# Side-chain changes in a nanobody designed against a DUF1433 protein

The target is a DUF1433 domain-containing protein from Bacillales, and the site is a surface formed by several strands and an adjoining loop.

Target sequence: MLRRILLLVLAALILQGCNDMSKEEKEEIVEKSTESAVQYFKEQKGWNVVINEHEFTDRTDGTEIFLFGYEKGNKDNKVHAMVNFAEGKYEVSLIGFDEDK

Starting nanobody (VHH) sequence: QVQLVESGGGLVQAGGSLRLSCAASGFTSSIKWMAWFRRAPGKEREFVAAIRWKNGATFYTDSVKGRFTISRDHAKNTVSLQMNSLRPEDTAVYYCAASVYGLVVDIADEWDYWGQGTRVTVSA

A model of the two together, with the target as the first chain:
């Protein structure tokens, strides 16, 4: 019983979002999330991408960031990703892109 | 403050197509995202597709990629879902959603504005 209560409290604390983050913390999240997204597109699609826009979620917990850009050398191929940065993990959760050929 | 009305549902044979529409009214200038979710009998609402109003960036759940296309019409404040190559598994009530915030697009509880739904039935 005590362990379940503690786990629920930890889960609630994890749900605290980016609204309390400092400027330095936000810059680190952008940098690391960009690294993860670039790596993901390289590994999954073979694309070198340039990320040139980001948008933090601002609704509730704020543990996701959107990244937008394009394939290097193919600017008509717009790319975008949603990255989960909770717990110091920078995991790509969704991607989208304008189909090439 | 934002009202959503879906249309375009119906009965269709497997392999067929339908186009859903969702008209937004009220304080529509604040919309940042719109989406389609669906609920099959006995299941929770499931993310289908989302579109970012500003730049048209789209996300899709894996089971609809290549078959469904979400699109927006700024002049009419509408979002559409073109559904091609329909399967019996696509049978559901389809709901339009809108958000005036940046959010986790595939989490239904993050969305505040919902339509009443339009029923899609795909027969074998």
């Amino acid at each position: 019983m005590l362990r379940r209560i503690l786990l629920l409290v930890l889960a609630a604390l994890i749900l605290q979002g980016c609204n309390d983050m400092s400027k330095e913390e936000k810059e680190e999240i952008v940098e690391k999330s960009t690294e993860s997204a670039v790596q993901y597109f390289k590994e999954q699609k073979g694309w070198n991408v340039v990320i040139n826009e980001h948008e933090f979620t601002d609704r509730t917990d704020g543990t996701e960031i959107f990244l937008f850009g394009y394939e290097k050398g193919n600017k008509d191929n717009k790319v975008h990703a949603m990255v989960n940065f909770a717990e110091g993990k920078y995991e790509v959760s969704l991607i989208g892109f304008d189909e090439d050929k | 403050q934002v009202q959503l009305v879906e249309s375009g549902g119906g009965l269709v044979q497997a392999g067929g197509s339908l186009r859903l529409s969702c008209a937004a009214s009220g304080f529509t200038s604040s919309i940042k995202w719109m989406a389609w979710f669906r609920r099959a009998p006995g299941k929770e609402r499931e993310f289908v597709a989302a579109i970012r109003w500003k730049n048209g960036a789209t996300f899709y759940t894996d089971s609809v990629k290549g078959r469904f296309t979400i699109s927006r019409d700024h002049a009419k404040n509408t979002v559409s879902l073109q559904m091609n190559s329909l399967r019996p598994e696509d049978t559901a009530v389809y709901y339009c959603a809108a958000s005036v915030y940046g959010l986790v697009v595939d989490i239904a509880d993050e969305w505040d504005y919902w339509g009443q739904g339009t029923r899609v039935t795909v027969s074998a």

Numbering is sequential along each chain and follows no antibody scheme. The target's strands present nonpolar F66, F68, A81, M82, L94 and I95, together with H80 and acidic E53, E55 and E64, while its loop contributes T57, D58, R59 and T60. The nanobody meets this site with its three binding loops, CDR1 to CDR3, and every change below is made in the nanobody. All effects on binding, like the structures themselves, are computed predictions rather than laboratory measurements.

Design 1. Changing V to G at position 104 and V to S at position 105 makes predicted affinity fall sharply relative to the start. These CDR3 valines both rest against target M82, with V104 also meeting target E64 and V105 target F66. The variant has no reliable placement on the target. Loss of nonpolar surface is a likely cause, although the two changes cannot be separated here.

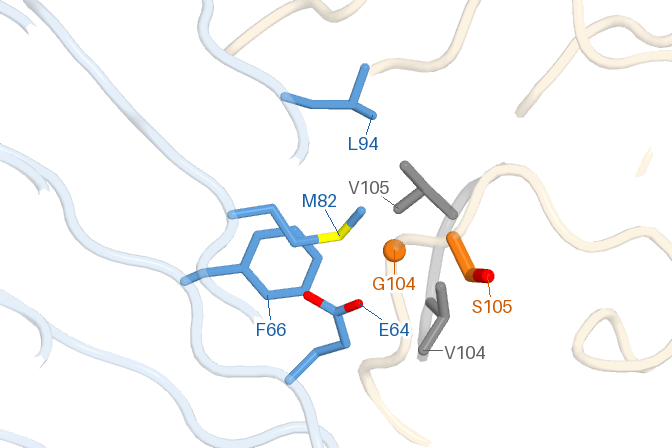
V to G at position 104 and V to S at position 105, overlaid on the earlier pose, with old side chains gray, new ones orange and target E64, F66, M82 and L94 blue. Only one of the repeated predictions is pictured each time, with dashes for its possible hydrogen bonds; only those that persist from model to model count as bonds in the text.

Design 2. T to A at position 58, in CDR2, outperforms the start in silico and is carried forward. Both residues form a hydrogen bond to target H80 through their backbone, so that bond does not require the threonine side chain. The contacts do not explain the gain.

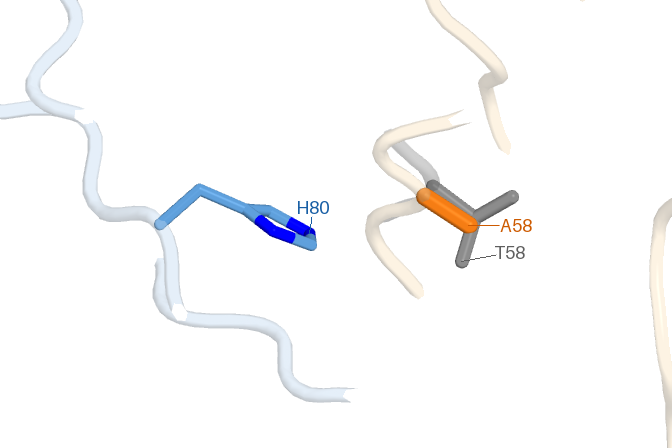
T to A at position 58, with target H80.

Design 3. N to S at position 55 is disfavored by the calculation relative to the best design so far. N55 in CDR2 only grazes target F68, and the shorter serine keeps no consistent contact. Even this marginal reach may help, or asparagine may better support the shape of the loop.

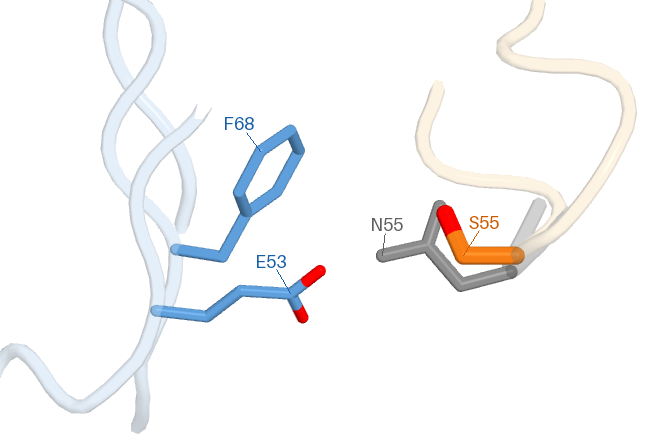
N to S at position 55, with target E53 and F68.

Design 4. With D to E at position 106, predicted affinity falls. Either acid in this CDR3 position lies against target L94, but nanobody V104 loses its packing with target M82. Since the charge is unchanged, the extra length may be disturbing the neighboring fit.

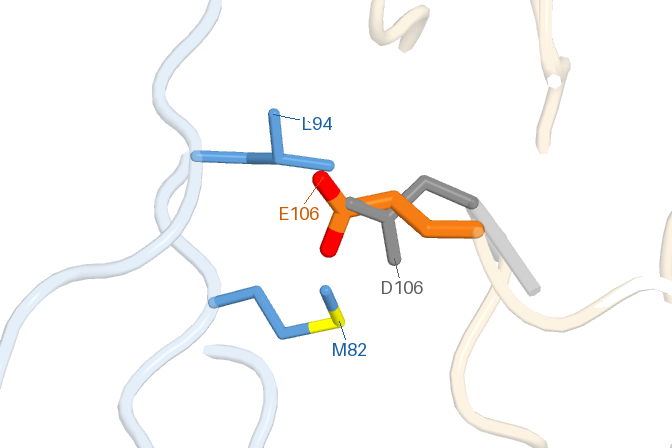
D to E at position 106, with target M82 and L94.

Design 5. L to P at position 103 raises predicted affinity, and this becomes the best design so far. Like leucine, the CDR3 proline only brushes target T57, R59, F66 and M82. Elsewhere, nanobody E110 gains packing against target R59 and a hydrogen bond to target T60, while nanobody K32 loses its salt bridge to target D58. Proline restricts the backbone and may hold CDR3 in a shape that suits the target loop.

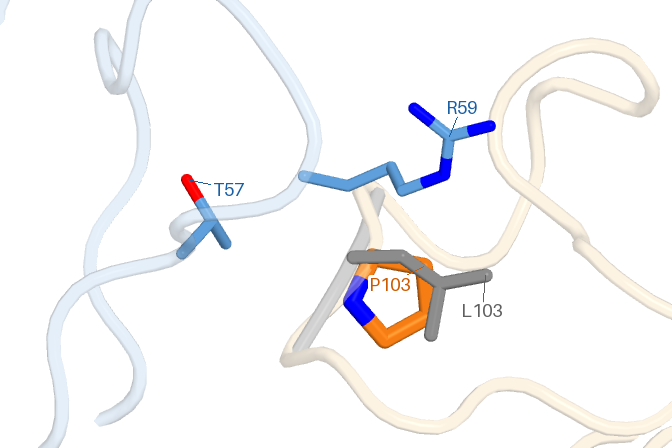
L to P at position 103, with target T57 and R59.

Design 6. V to G at position 104, now made alone, underperforms in silico. Valine sits against target T57, E64 and M82, which glycine hardly reaches. Hydrogen bonds from nanobody G102 and E110 to the target loop are lost, and E110 approaches the like-charged target E64, although nanobody K32 regains its salt bridge. The valine probably both fills space and steadies CDR3.

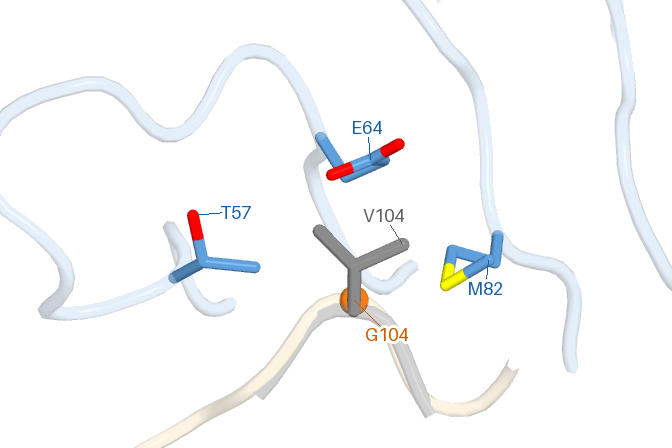
V to G at position 104, with target T57, E64 and M82.

Design 7. The calculation strongly disfavors F to Y at position 59. The CDR2 phenylalanine nestles among target F66, H80, A81, M82, L94 and I95, whereas the tyrosine variant yields no dependable complex. Tyrosine adds only a hydroxyl, which suggests that this largely nonpolar pocket lacks either room or a hydrogen-bond partner for it.

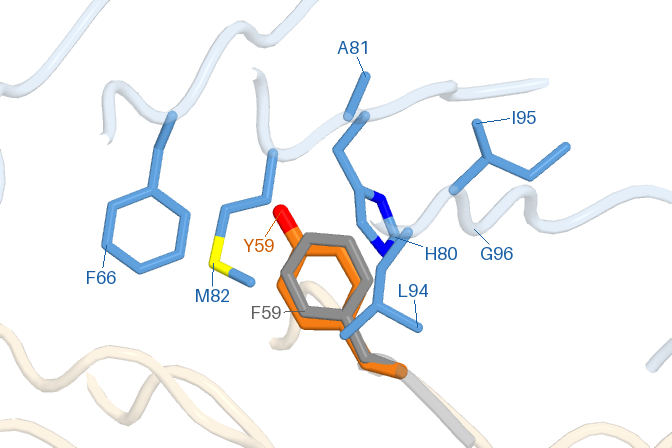
F to Y at position 59, with target F66, H80, A81, M82, L94 and I95.

Design 8. N to Y at position 55 combined with F to M at position 59 underperforms by a wide margin in silico. Beforehand, nanobody N55 skims target E53 and F68, and F59 occupies its pocket; afterward, the nanobody's placement is uncertain. Flexible methionine may be a poor substitute for a flat ring, but the tyrosine could also contribute.

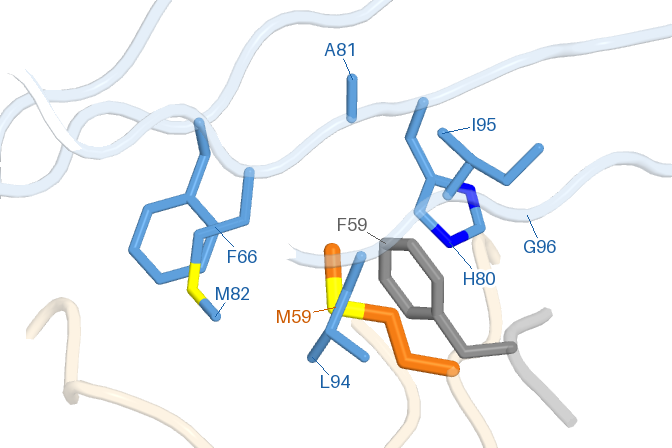
F to M at position 59, with target F66, H80, A81, M82, L94 and I95.

Design 9. Changing R to M at position 52 brings a large fall in predicted affinity. The CDR2 arginine forms salt bridges with target E53 and E55 while lying against target F68, and methionine keeps only the packing. The salt bridge from nanobody K54 to target E53 also disappears, as do the bonds between the backbones of nanobody G102 and the target loop. Salt bridges gained by nanobody K32 and E110 do not compensate, suggesting that this acidic patch needs a positive partner.

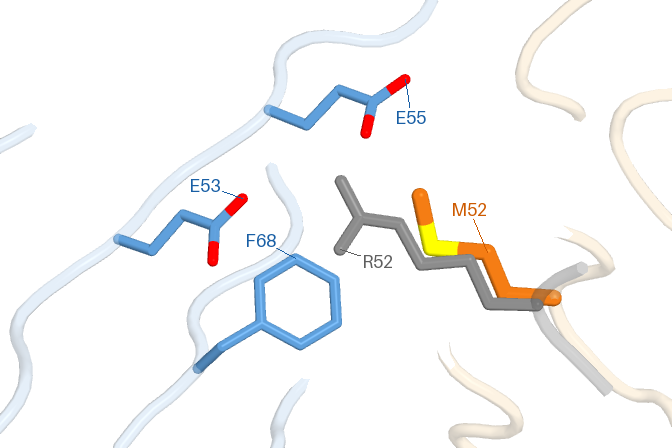
R to M at position 52, with target E53, E55 and F68.

Design 10. Y to H at position 101 and G to V at position 102 are together favored by the calculation, and both CDR3 changes are kept. Histidine retains the tyrosine's contact with target R59 but not with target D58. Valine preserves the backbone hydrogen bonds to target D58, loses the one to target R59, and adds packing against target E55, T57, D58 and F66. Filling space left by glycine plausibly helps, though neither change is tested alone.

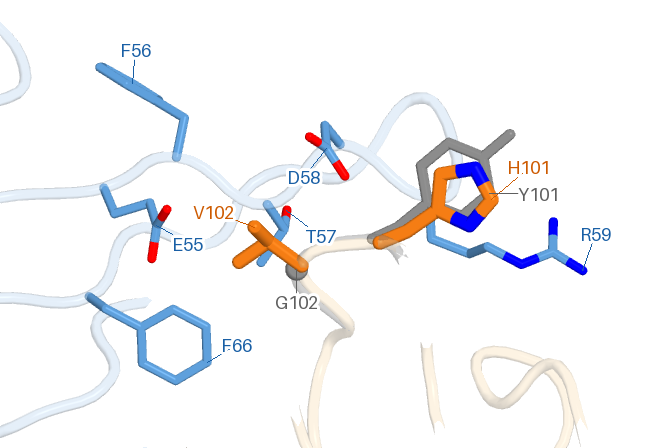
G to V at position 102 and Y to H at position 101, with target E55, T57, D58, R59 and F66.

Design 11. V to Y at position 102 with D to S at position 106 underperforms the best design so far in silico. Tyrosine keeps the backbone bonds to target D58 but gives up packing with target T57 and F66, and serine loses the aspartate's contact with target L94. Either loss could outweigh the contact that nanobody F59 gains with target M82.

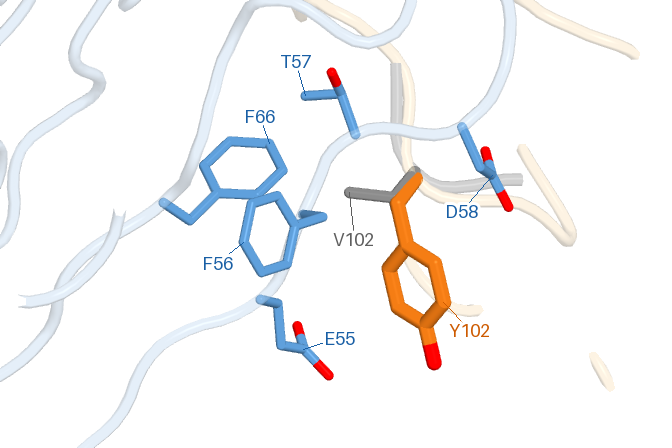
V to Y at position 102, with target E55, T57, D58 and F66.

Design 12. On changing A to T at position 57, predicted affinity falls. Both CDR2 residues lie against target F68 and H80, so the contacts offer no clear cause. A branched, more polar side chain may fit less comfortably against these rings.

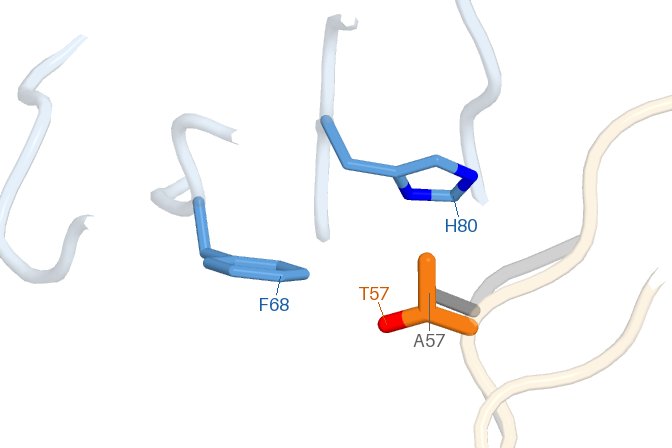
A to T at position 57, with target F68 and H80.

Design 13. A to H at position 57 is disfavored by the calculation. Histidine meets the same target F68 and H80 and gains no new partner for its added bulk. Together with the threonine result, this suggests a space best suited to a small side chain.

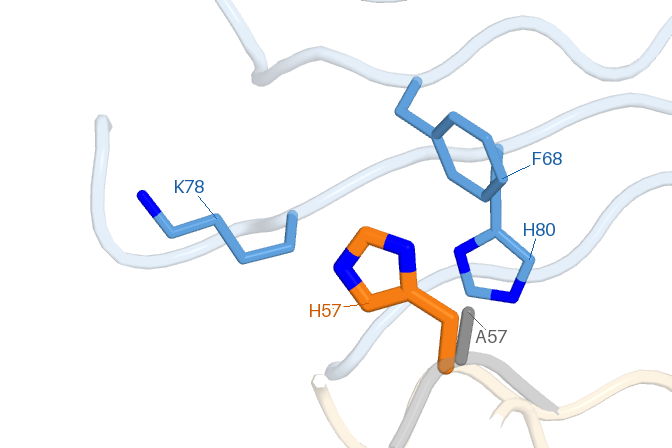
A to H at position 57, with target F68, K78 and H80.

Design 14. W to L at position 33, in CDR1, lowers predicted affinity steeply. Leucine still reaches target F66, as tryptophan does, but nanobody F59 loses contact with target A81 and I95, and nanobody K54 loses its salt bridge to target E53. The broad indole ring may therefore also brace CDR2.

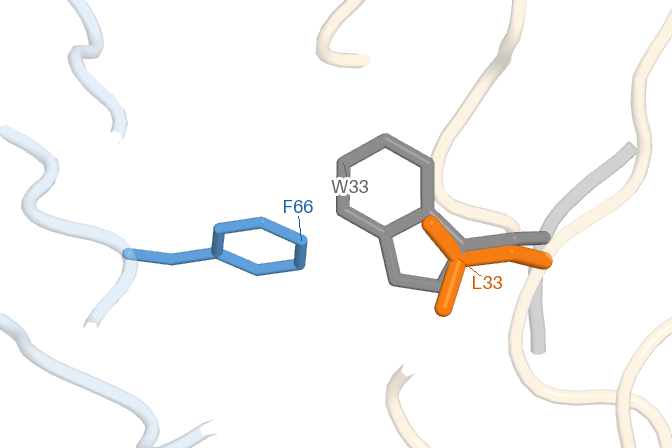
W to L at position 33, with target F66.

Design 15. Pairing W to M at position 33 with F to A at position 59 is heavily disfavored by the calculation. Both original rings contact target F66, and without them no credible binding arrangement emerges. Alanine presumably leaves the pocket mostly empty, but the share due to each change is unknown.

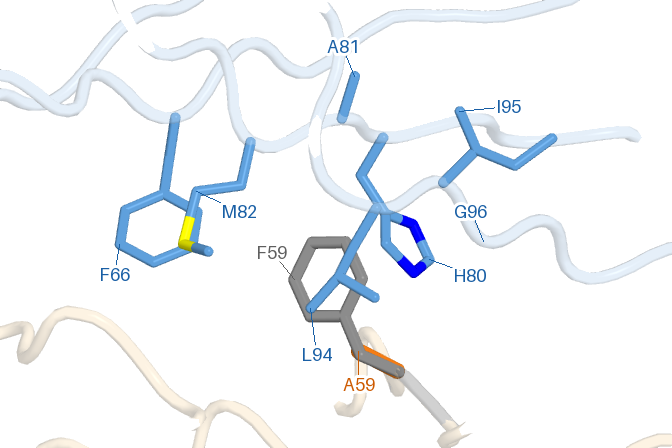
F to A at position 59, overlaid on the earlier pose, with target F66, H80, A81, M82, L94 and I95.

Design 16. V to W at position 102 and D to E at position 109 leave predicted affinity about level and are not kept. Tryptophan maintains the backbone bonds to target D58 and trades contact with target T57 for target F68, while either acid at CDR3 position 109 only grazes target R59. Nanobody F59 and H101 gain packing, but salt bridges from nanobody R52 to target E55 and from nanobody K54 to target E53 are lost. These effects may roughly cancel.

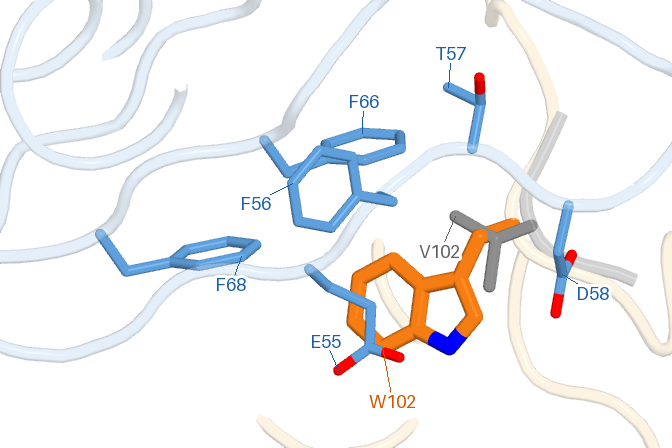
V to W at position 102, with target E55, T57, D58, F66 and F68.

Design 17. With A to L at position 58 and F to I at position 59, the nanobody greatly underperforms in silico. Leucine preserves the backbone bond to target H80. Isoleucine touches target F66, H80 and L94 but, unlike phenylalanine, misses A81 and I95. Incomplete filling of the pocket is the likelier cause, though the leucine cannot be excluded.

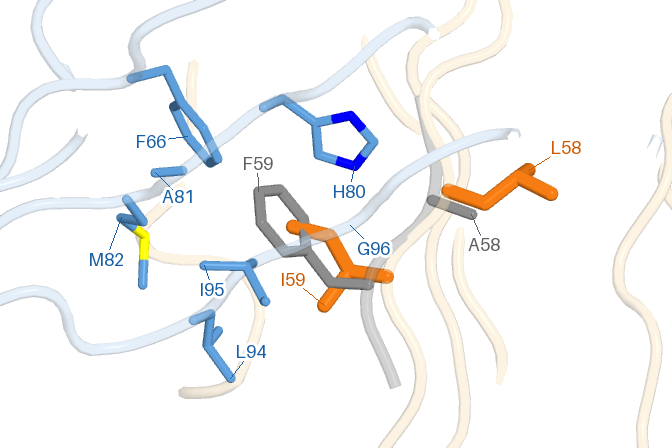
F to I at position 59 and A to L at position 58, with target F66, H80, A81, M82, L94 and I95.

Design 18. V to W at position 104 produces a large drop in predicted affinity. Tryptophan keeps contact with target T57 and E64 but leaves target M82 for G62 and T63, while nanobody F59 picks up target M82. The ring appears too large for the space that valine occupies, and touching more residues does not make up for it.

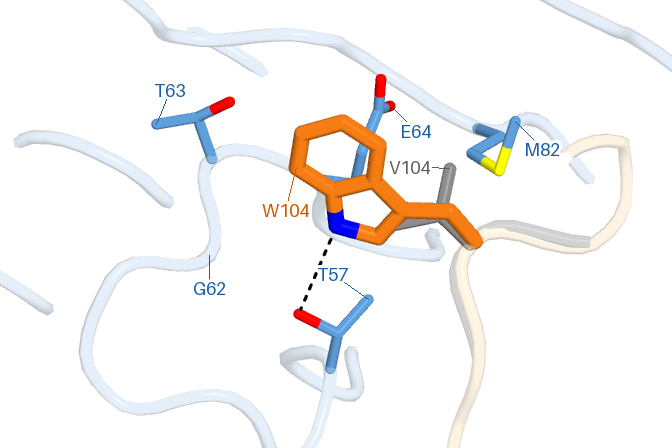
V to W at position 104, with target T57, G62, T63, E64 and M82.

Design 19. A to H at position 58 roughly matches the best design so far in silico, and alanine stays. The backbone bond to target H80 persists, and histidine adds a hydrogen bond to the backbone of target F97. The new bond may do little more than replace hydrogen bonds to water.

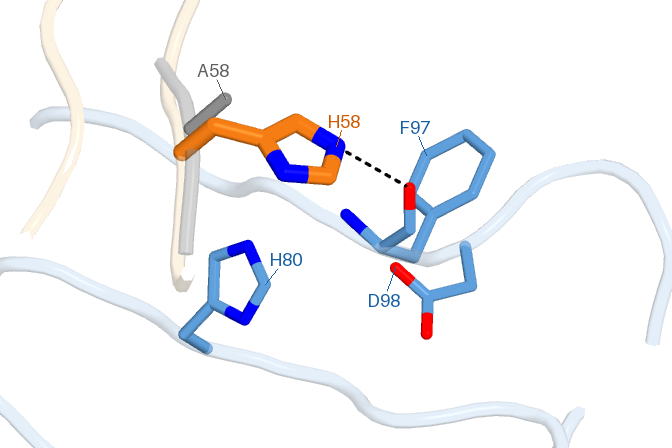
A to H at position 58, with target H80, F97 and D98.

The best design overall is design 10, which far outperforms the start in silico and has a confidently predicted interface. It carries T to A at position 58, Y to H at position 101, G to V at position 102 and L to P at position 103.

Final sequence: QVQLVESGGGLVQAGGSLRLSCAASGFTSSIKWMAWFRRAPGKEREFVAAIRWKNGAAFYTDSVKGRFTISRDHAKNTVSLQMNSLRPEDTAVYYCAASVHVPVVDIADEWDYWGQGTRVTVSA

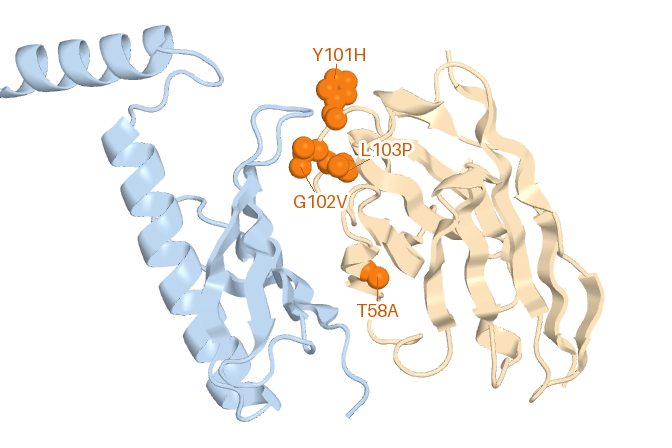
The final complex, with the target pale blue, the nanobody pale orange and side chains that differ from the start as orange spheres.

The predictions favor a binder that covers the target's nonpolar strands with closely fitting side chains: phenylalanine at position 59 in the pocket, tryptophan at 33 against target F66, and valines at 104 and 105 beside target M82. They also favor positive charge opposite target E53 and E55, supplied by nanobody R52 with K54 alongside. Along the target loop, the preferred CDR3 combines H101, V102 and a rigid P103 while keeping backbone hydrogen bonds to target D58. Elsewhere in the binder, the calculation prefers alanine at 57, asparagine at 55 and aspartate at 106, whereas position 58 bonds through its backbone and accepts alanine or histidine. The changes to avoid, by these predictions, are replacing the rings at 33 or 59 (even with tyrosine at 59), removing the charge at 52, enlarging position 57, and making position 104 much smaller or much larger.